The target is an ANR family transcriptional regulator from Morganellaceae. Its binding site is mostly helical, with aromatic and aliphatic side chains lying among many lysines and arginines.

Target sequence: MSFIHYAKTASIAERKGLFVEAYKNWLEAVRFARKDVNRRWAECRADYCLKSSGGRRVQVNSPTI

The starting binder, a 90-residue miniprotein: SLSTEEQIDILVDKIAKYAASQGIDAKKVFDELDIGSPDKAIEAAKKFAPSEEDAATLERLMKRLYKETGDEEELVGVLAKIMDKALALQ

The predicted pose of the binder on its target:
Amino acid sequence: MSFIHYAKTASIAERKGLFVEAYKNWLEAVRFARKDVNRRWAECRADYCLKSSGGRRVQVNSPTI
Amino acid sequence: SLSTEEQIDILVDKIAKYAASQGIDAKKVFDELDIGSPDKAIEAAKKFAPSEEDAATLERLMKRLYKETGDEEELVGVLAKIMDKALALQ
């Protein structure tokens, strides 16, 4: 499944401390999540990875309902 | 009769309260697991259970959910629910 692929890739990169790579893959996971809870989780992980990279705040393309 | 997912949700509420009370670091659990495998998602979820009985019940229900749906995202969804609810109890 596309969500699982990107979430796994992001998790591996995050564990290696490759936070920019992890961030990009968590954003892809957000796009492919079929369940709301999984999308919310991936969004939270993306935000964590961005902060851990020292990056600035960015707008997430996901709905913020 | 309750669906498999509804039975899981009841157990998840109990597990999330326990996890919050124990200060379990959900990020650390996810950092240490390969979430692309049904077995790994189940083992990760069991780490939040307050007893072997609850862990066995959760495993049985998650295996049944996977058998019914064929979808690994459903199992990750159970794990994500536990973390979401535990964090909300902070």

None of these binders has been made or assayed, so every structure and every effect on binding is a prediction. Mutations are always in the binder, and each mutant is compared with its parent, the best design up to that point.

At the start, binder helix 5 runs along target F3, I4 and the stretch from A33 to W41. Helix 2 and a nearby loop reach target A7, K8, W41 and R45.

## Mutant 1

With E74→D, K81→Y and D84→Y, all in helix 5, predicted affinity falls. In the parent, E74 and D84 form salt bridges with target K35 and R40, while K81 rests on target V37. The mutant has no reliable bound structure. Shortening one acid and removing the other may weaken the charge pairing, but the three effects cannot be separated.

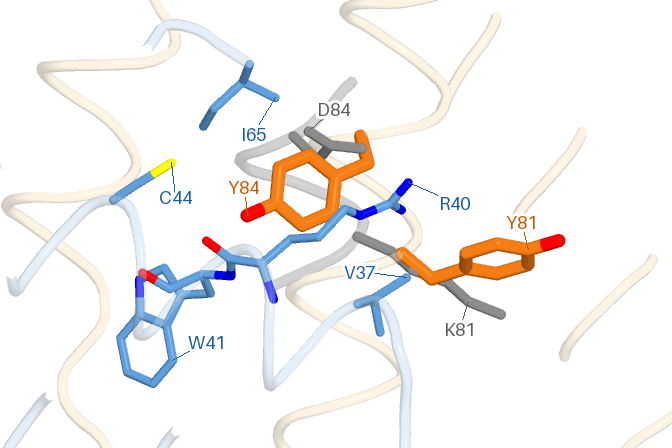
D84→Y and K81→Y near target V37, R40 and W41, with old side chains gray, new ones orange and target residues blue. Dashes in these pictures mark polar contacts in a single prediction; the description keeps to bonds found in a majority of the models.

## Mutant 2

Combining F30→L in helix 2 with E73→Y and G77→L in helix 5 makes predicted affinity fall sharply. The parent's F30 lies against target W41, E73 hydrogen-bonds to target N38 and the backbone of R34 and K35, and G77 makes a backbone hydrogen bond with N38. The mutant cannot be placed with confidence, so lost hydrogen bonds and crowding near N38 are only possible causes.

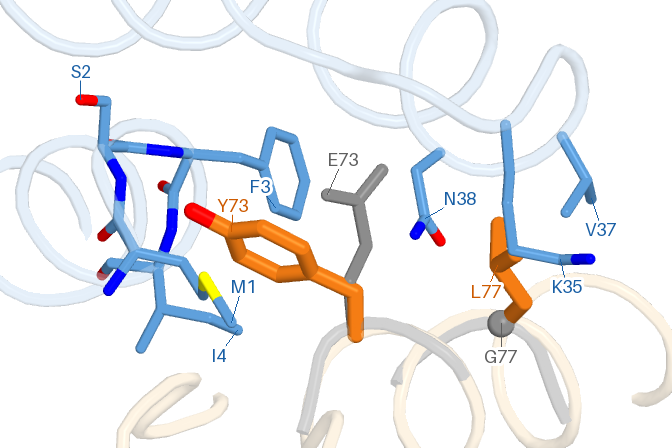
E73→Y and G77→L, overlaid on the parent's pose, near target F3, K35 and N38.

## Mutant 3

E73→K alone brings a large fall in predicted affinity. No dependable pose emerges, but the parent suggests a reason. Glutamate can accept hydrogen bonds from the target's R34–K35 loop, whereas a lysine side chain cannot, and it adds positive charge beside an already positive patch.

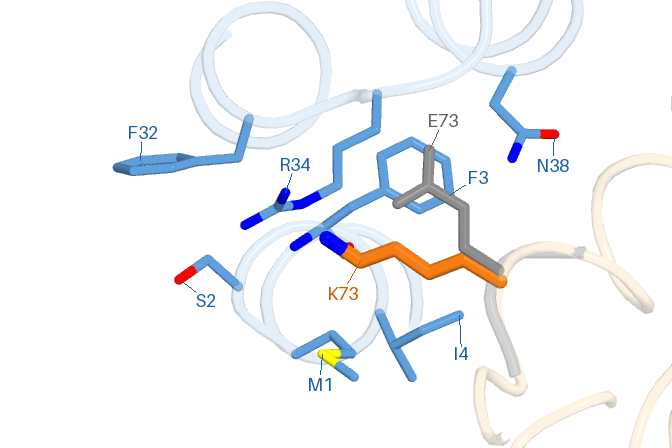
E73→K, overlaid on the parent's pose, near target F3, R34 and N38.

## Mutant 4

At the next position, E74→R also sends predicted affinity down steeply. E74 lies along target K35 and forms a salt bridge with it. Arginine would turn that attraction into repulsion, which may be why the modelled binder finds no convincing place on the target.

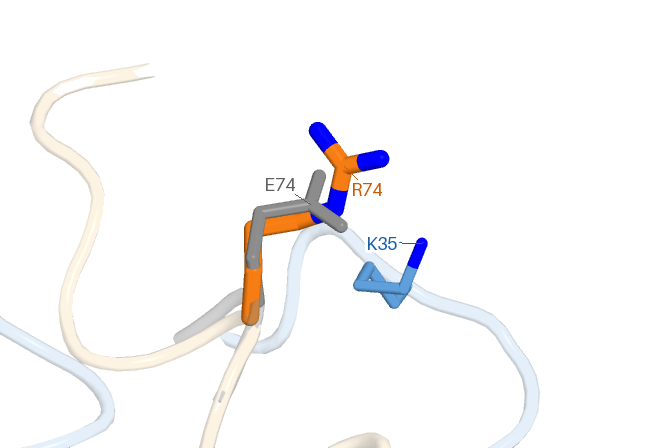
E74→R, overlaid on the parent's pose, beside target K35.

## Mutant 5

This mutant carries D31→Q in helix 2 with E73→R and K81→R, and its predicted affinity falls far below the parent's. The mutations remove the acid that pairs with target R45, put a positive charge at position 73 again, and alter the side chain on target V37. The pose is uncertain, though mutant 3 suggests that reversing the charge at 73 could be enough.

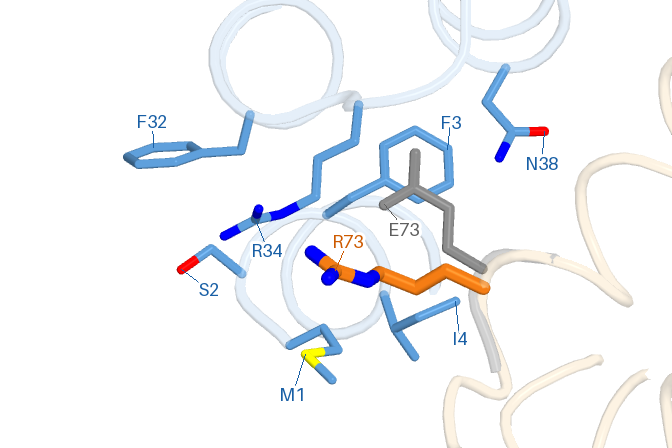
E73→R, overlaid on the parent's pose, near target F3, R34 and N38.

## Mutant 6

D84→L, in helix 5, raises predicted affinity. The aspartate's salt bridge with target R40 gives way to leucine packing against R40 and W41. An exposed salt bridge often contributes little because water competes for both charges, so covering the arginine's hydrocarbon stem and the tryptophan ring is plausibly worth more. This mutant becomes the parent.

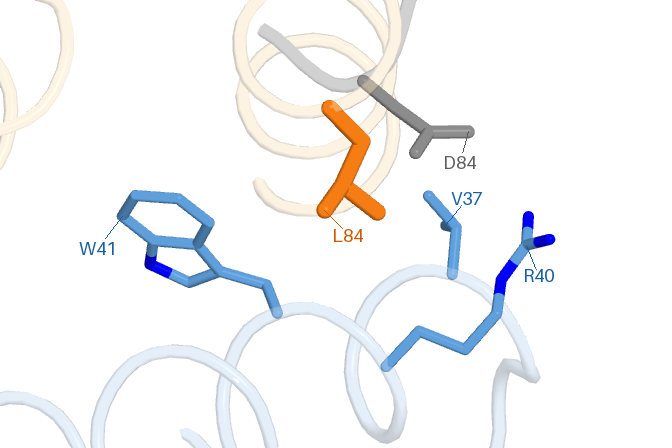
D84→L with target V37, R40 and W41.

## Mutant 7

After K27→D in helix 2, predicted affinity rises strongly. K27 sits against target R45 and Y48, close to the arginine's like charge. D27 instead touches target E14 and R15 and makes a backbone hydrogen bond with S11. Binder A26, K28 and F30 gain packing, and D31 is no longer close to the negative target E14. Relief of repulsion is a likely contributor, and the mutation is carried forward with L84.

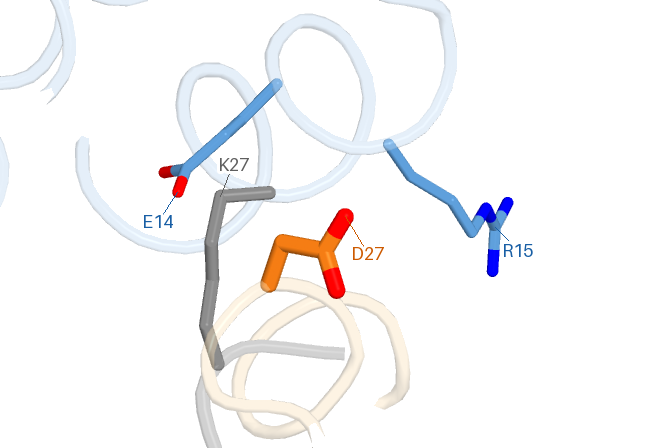
K27→D near target E14 and R15, with the old binder overlaid on the new pose.

## Mutant 8

G77→W lowers predicted affinity greatly. The backbone hydrogen bond with target N38 survives and the tryptophan reaches target K35, but the binder shifts and its A26 leaves target W41. Glycine probably lets helix 5 approach more closely than a bulky side chain allows.

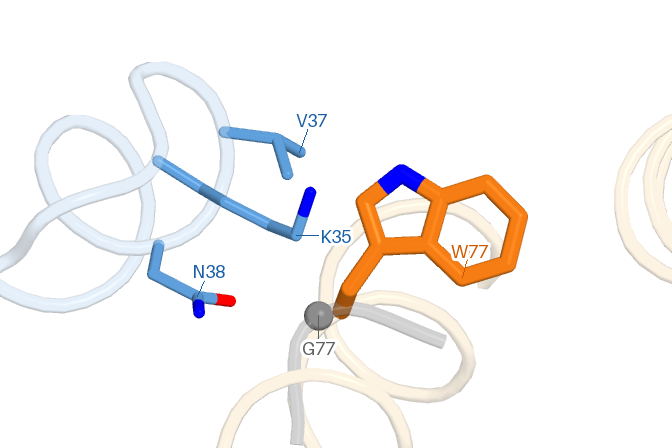
G77→W with target K35, V37 and N38.

## Mutant 9

With D31→R, predicted affinity falls. In this parent, D31 contacts target S11 and I12 and forms a salt bridge with R15. In a shifted pose, R31 makes a backbone hydrogen bond with R15 and a hydrogen bond to target Y48. Here these apparently do not repay the lost charge pair.

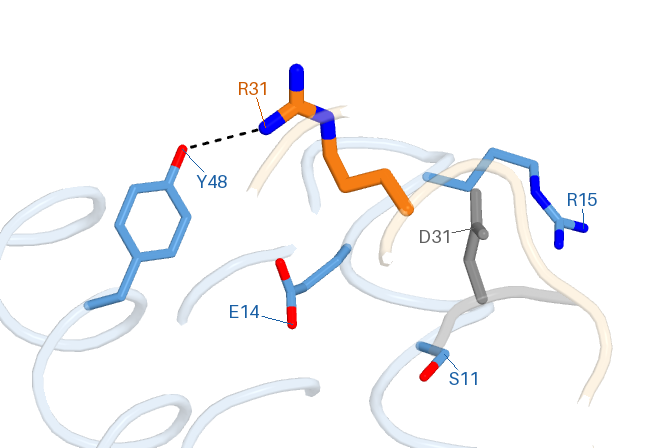
D31→R near target S11, R15 and Y48, with the old binder overlaid on the new pose.

## Mutant 10

L87→K, near the end of helix 5, leaves predicted affinity about level. Leucine only grazes target W41 and C44, and lysine finds no lasting partner, so little seems to be at stake. The pose also shifts, pairing binder D27 with target R45, which suggests that movement need not be costly. The parent is retained.

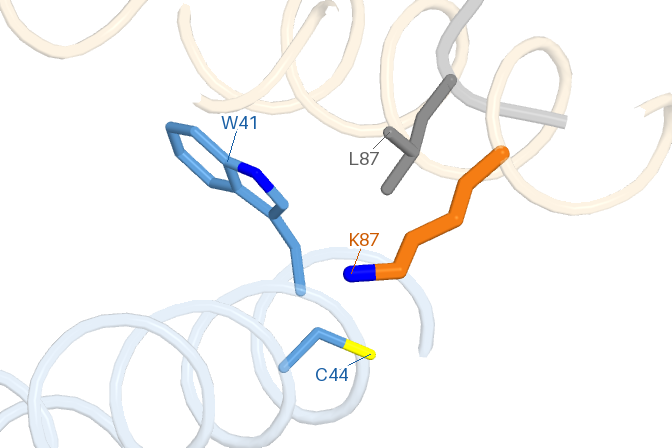
L87→K with target W41 and C44.

## Mutant 11

Together, D31→E and the loop mutations I35→Q and D71→W hardly change predicted affinity. E31 preserves the salt bridge with target R15. Q35 stays on target I4 and adds a hydrogen bond to S2, while W71 replaces a salt bridge to target R34 with packing. The changes may be individually neutral or may cancel, and none is kept.

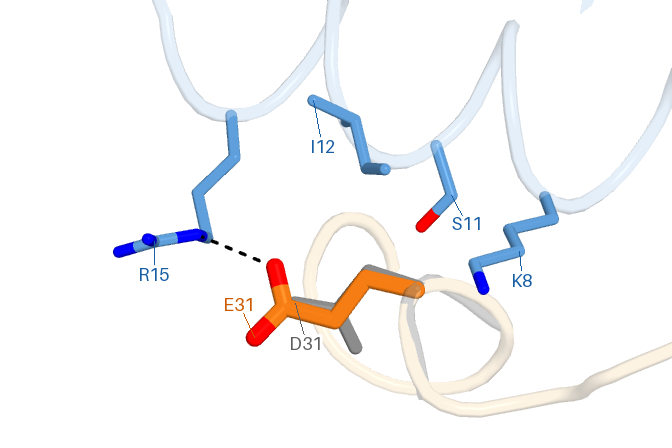
D31→E with target S11, I12 and R15.

## Mutant 12

When D31→R is joined by G36→S in a loop and V76→F in helix 5, predicted affinity rises. V76 touches target F3 and I4, but F76 also reaches A7, W26, N38 and W41. S36 gains a backbone hydrogen bond with target K8. R31 hydrogen-bonds to the backbone of target E14 and lies against F19, and the shifted pose pairs binder D27 with target R45.

Since D31→R alone is unfavorable, a better fill of the aromatic patch by F76 is an attractive explanation, although no mutant isolates it. All three mutations pass into the new parent.

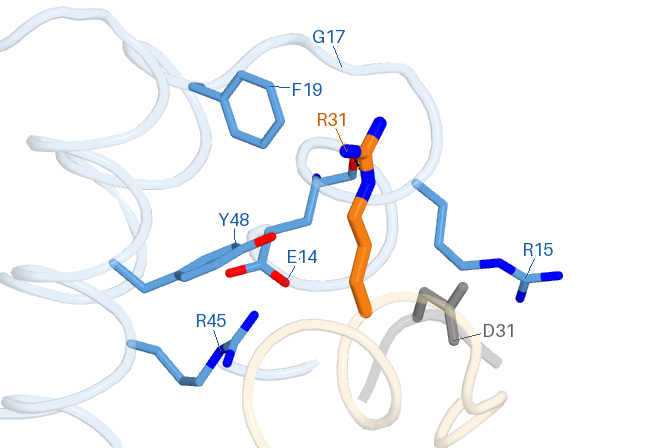
D31→R near target E14, R15 and F19, with the old binder overlaid on the new pose.

## Mutant 13

A80→D, in helix 5, causes predicted affinity to fall. Alanine fits against target V37 and W41. Aspartate gains a hydrogen bond to W41 but leaves V37, and binder F76 loses contact with target W26, N38 and W41. The new bond probably cannot offset placing a charge on this nonpolar surface.

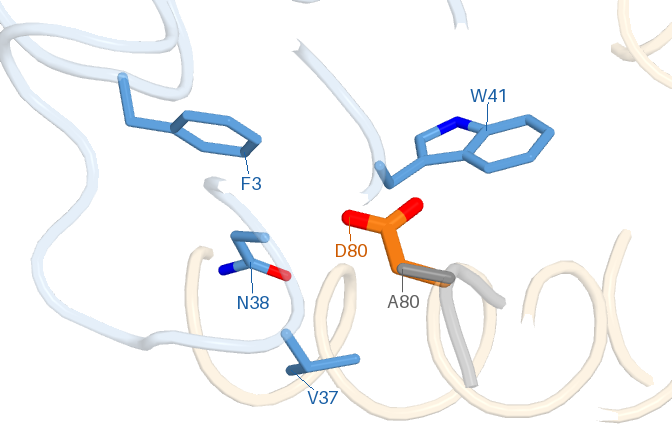
A80→D with target V37, N38 and W41.

## Mutant 14

D27→S with the loop mutations D34→L and S37→D produces a steep fall in predicted affinity. S27 hydrogen-bonds to target R45 but loses the salt bridge and the contact with Y48, and binder F30 and R31 lose contacts too. L34 settles on target I12, while D37 has no consistent partner. A loosened helix 2 may be responsible, but the loop changes could contribute.

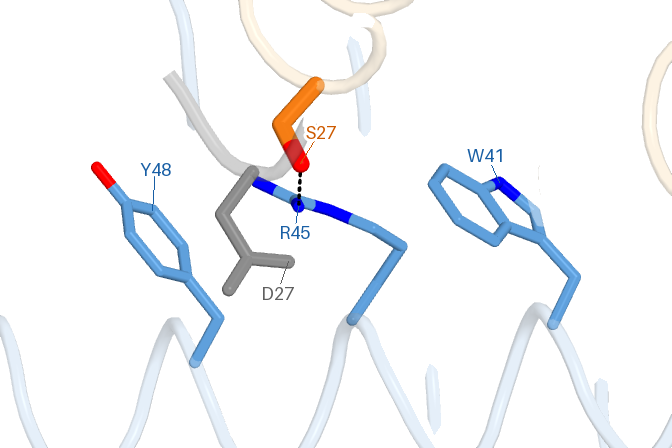
D27→S with target W41, R45 and Y48.

## Mutant 15

The loop mutation L33→F lowers predicted affinity. Leucine only brushes target S11 and R15, and F33 makes a backbone hydrogen bond with R15. Elsewhere, binder D27 loses its backbone hydrogen bond with target R45, and L87 comes off target W41. These small changes do not clearly explain the result.

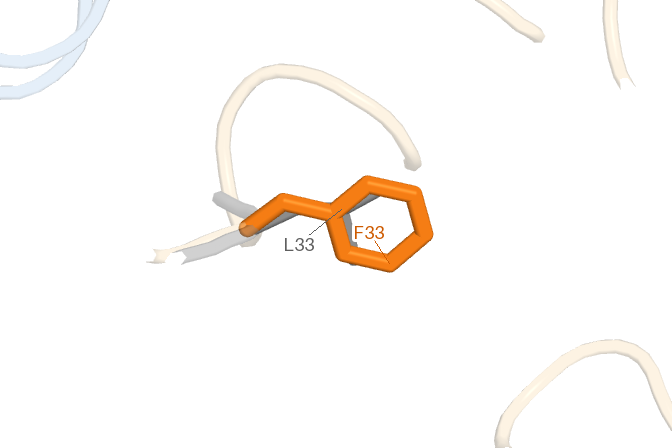
L33→F, with no target residue near enough to be drawn.

## Mutant 16

With E73→K, E74→L and M83→V in helix 5, predicted affinity falls a long way. The parent's glutamates pair with target R34 and K35, and M83 rests on target W41. The mutant yields no trustworthy complex. Losing both acids is a likely cause, in line with mutants 3 and 4, while the valine's share is unknown.

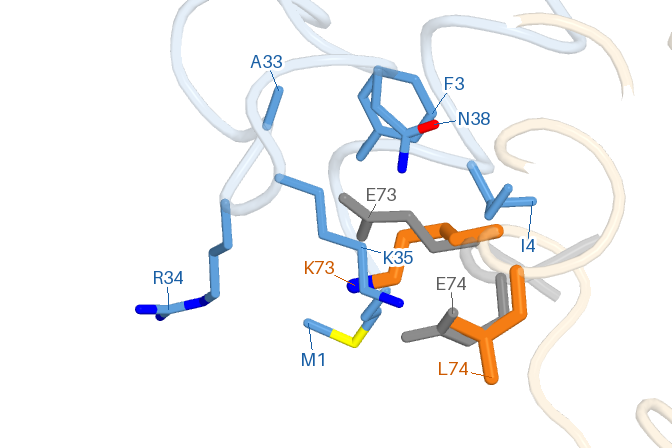
E73→K and E74→L with target R34, K35 and N38.

## Mutant 17

D27→L, D34→G and E74→D together bring predicted affinity down. L27 lies on target W41 instead of pairing with R45, and binder R31 leaves target E14 and F19. G34 remains marginal, and D74 forms salt bridges with target R34 and K35. Because charge pairing survives at 74, position 27 is the more natural suspect, though it is not tested alone here.

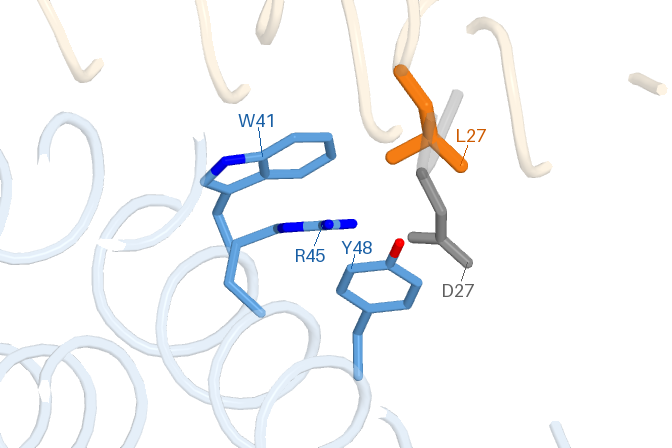
D27→L with target W41, R45 and Y48.

## What the target asks of a binder

The best design by predicted affinity is mutant 12, which ranks far above the start and has a confidently modelled interface. It carries K27→D, D31→R, G36→S, V76→F and D84→L.

Its sequence: SLSTEEQIDILVDKIAKYAASQGIDADKVFRELDISSPDKAIEAAKKFAPSEEDAATLERLMKRLYKETGDEEELFGVLAKIMLKALALQ

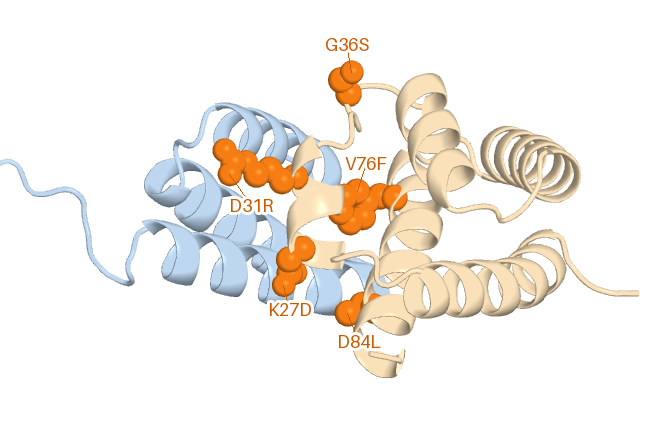
The whole final complex, with the target pale blue, the binder pale orange and side chains that differ from the start as orange spheres.

The predictions favor a nonpolar center flanked by acids. Binder F30, F76, A80, M83 and L84 gather around target W41, with leucine preferred to aspartate at 84, while the small G77 sits close to target N38. On one flank, binder E73 and E74 meet target R34 and K35. On the other, binder D27 faces target R45. Support for F76, S36 and R31 comes only from their combination, and position 87 appears more tolerant.

The predictions argue against positive charge at binder positions 27, 73 and 74, bulk at 77 and an acid at 80, even where the replacement gains a contact of its own.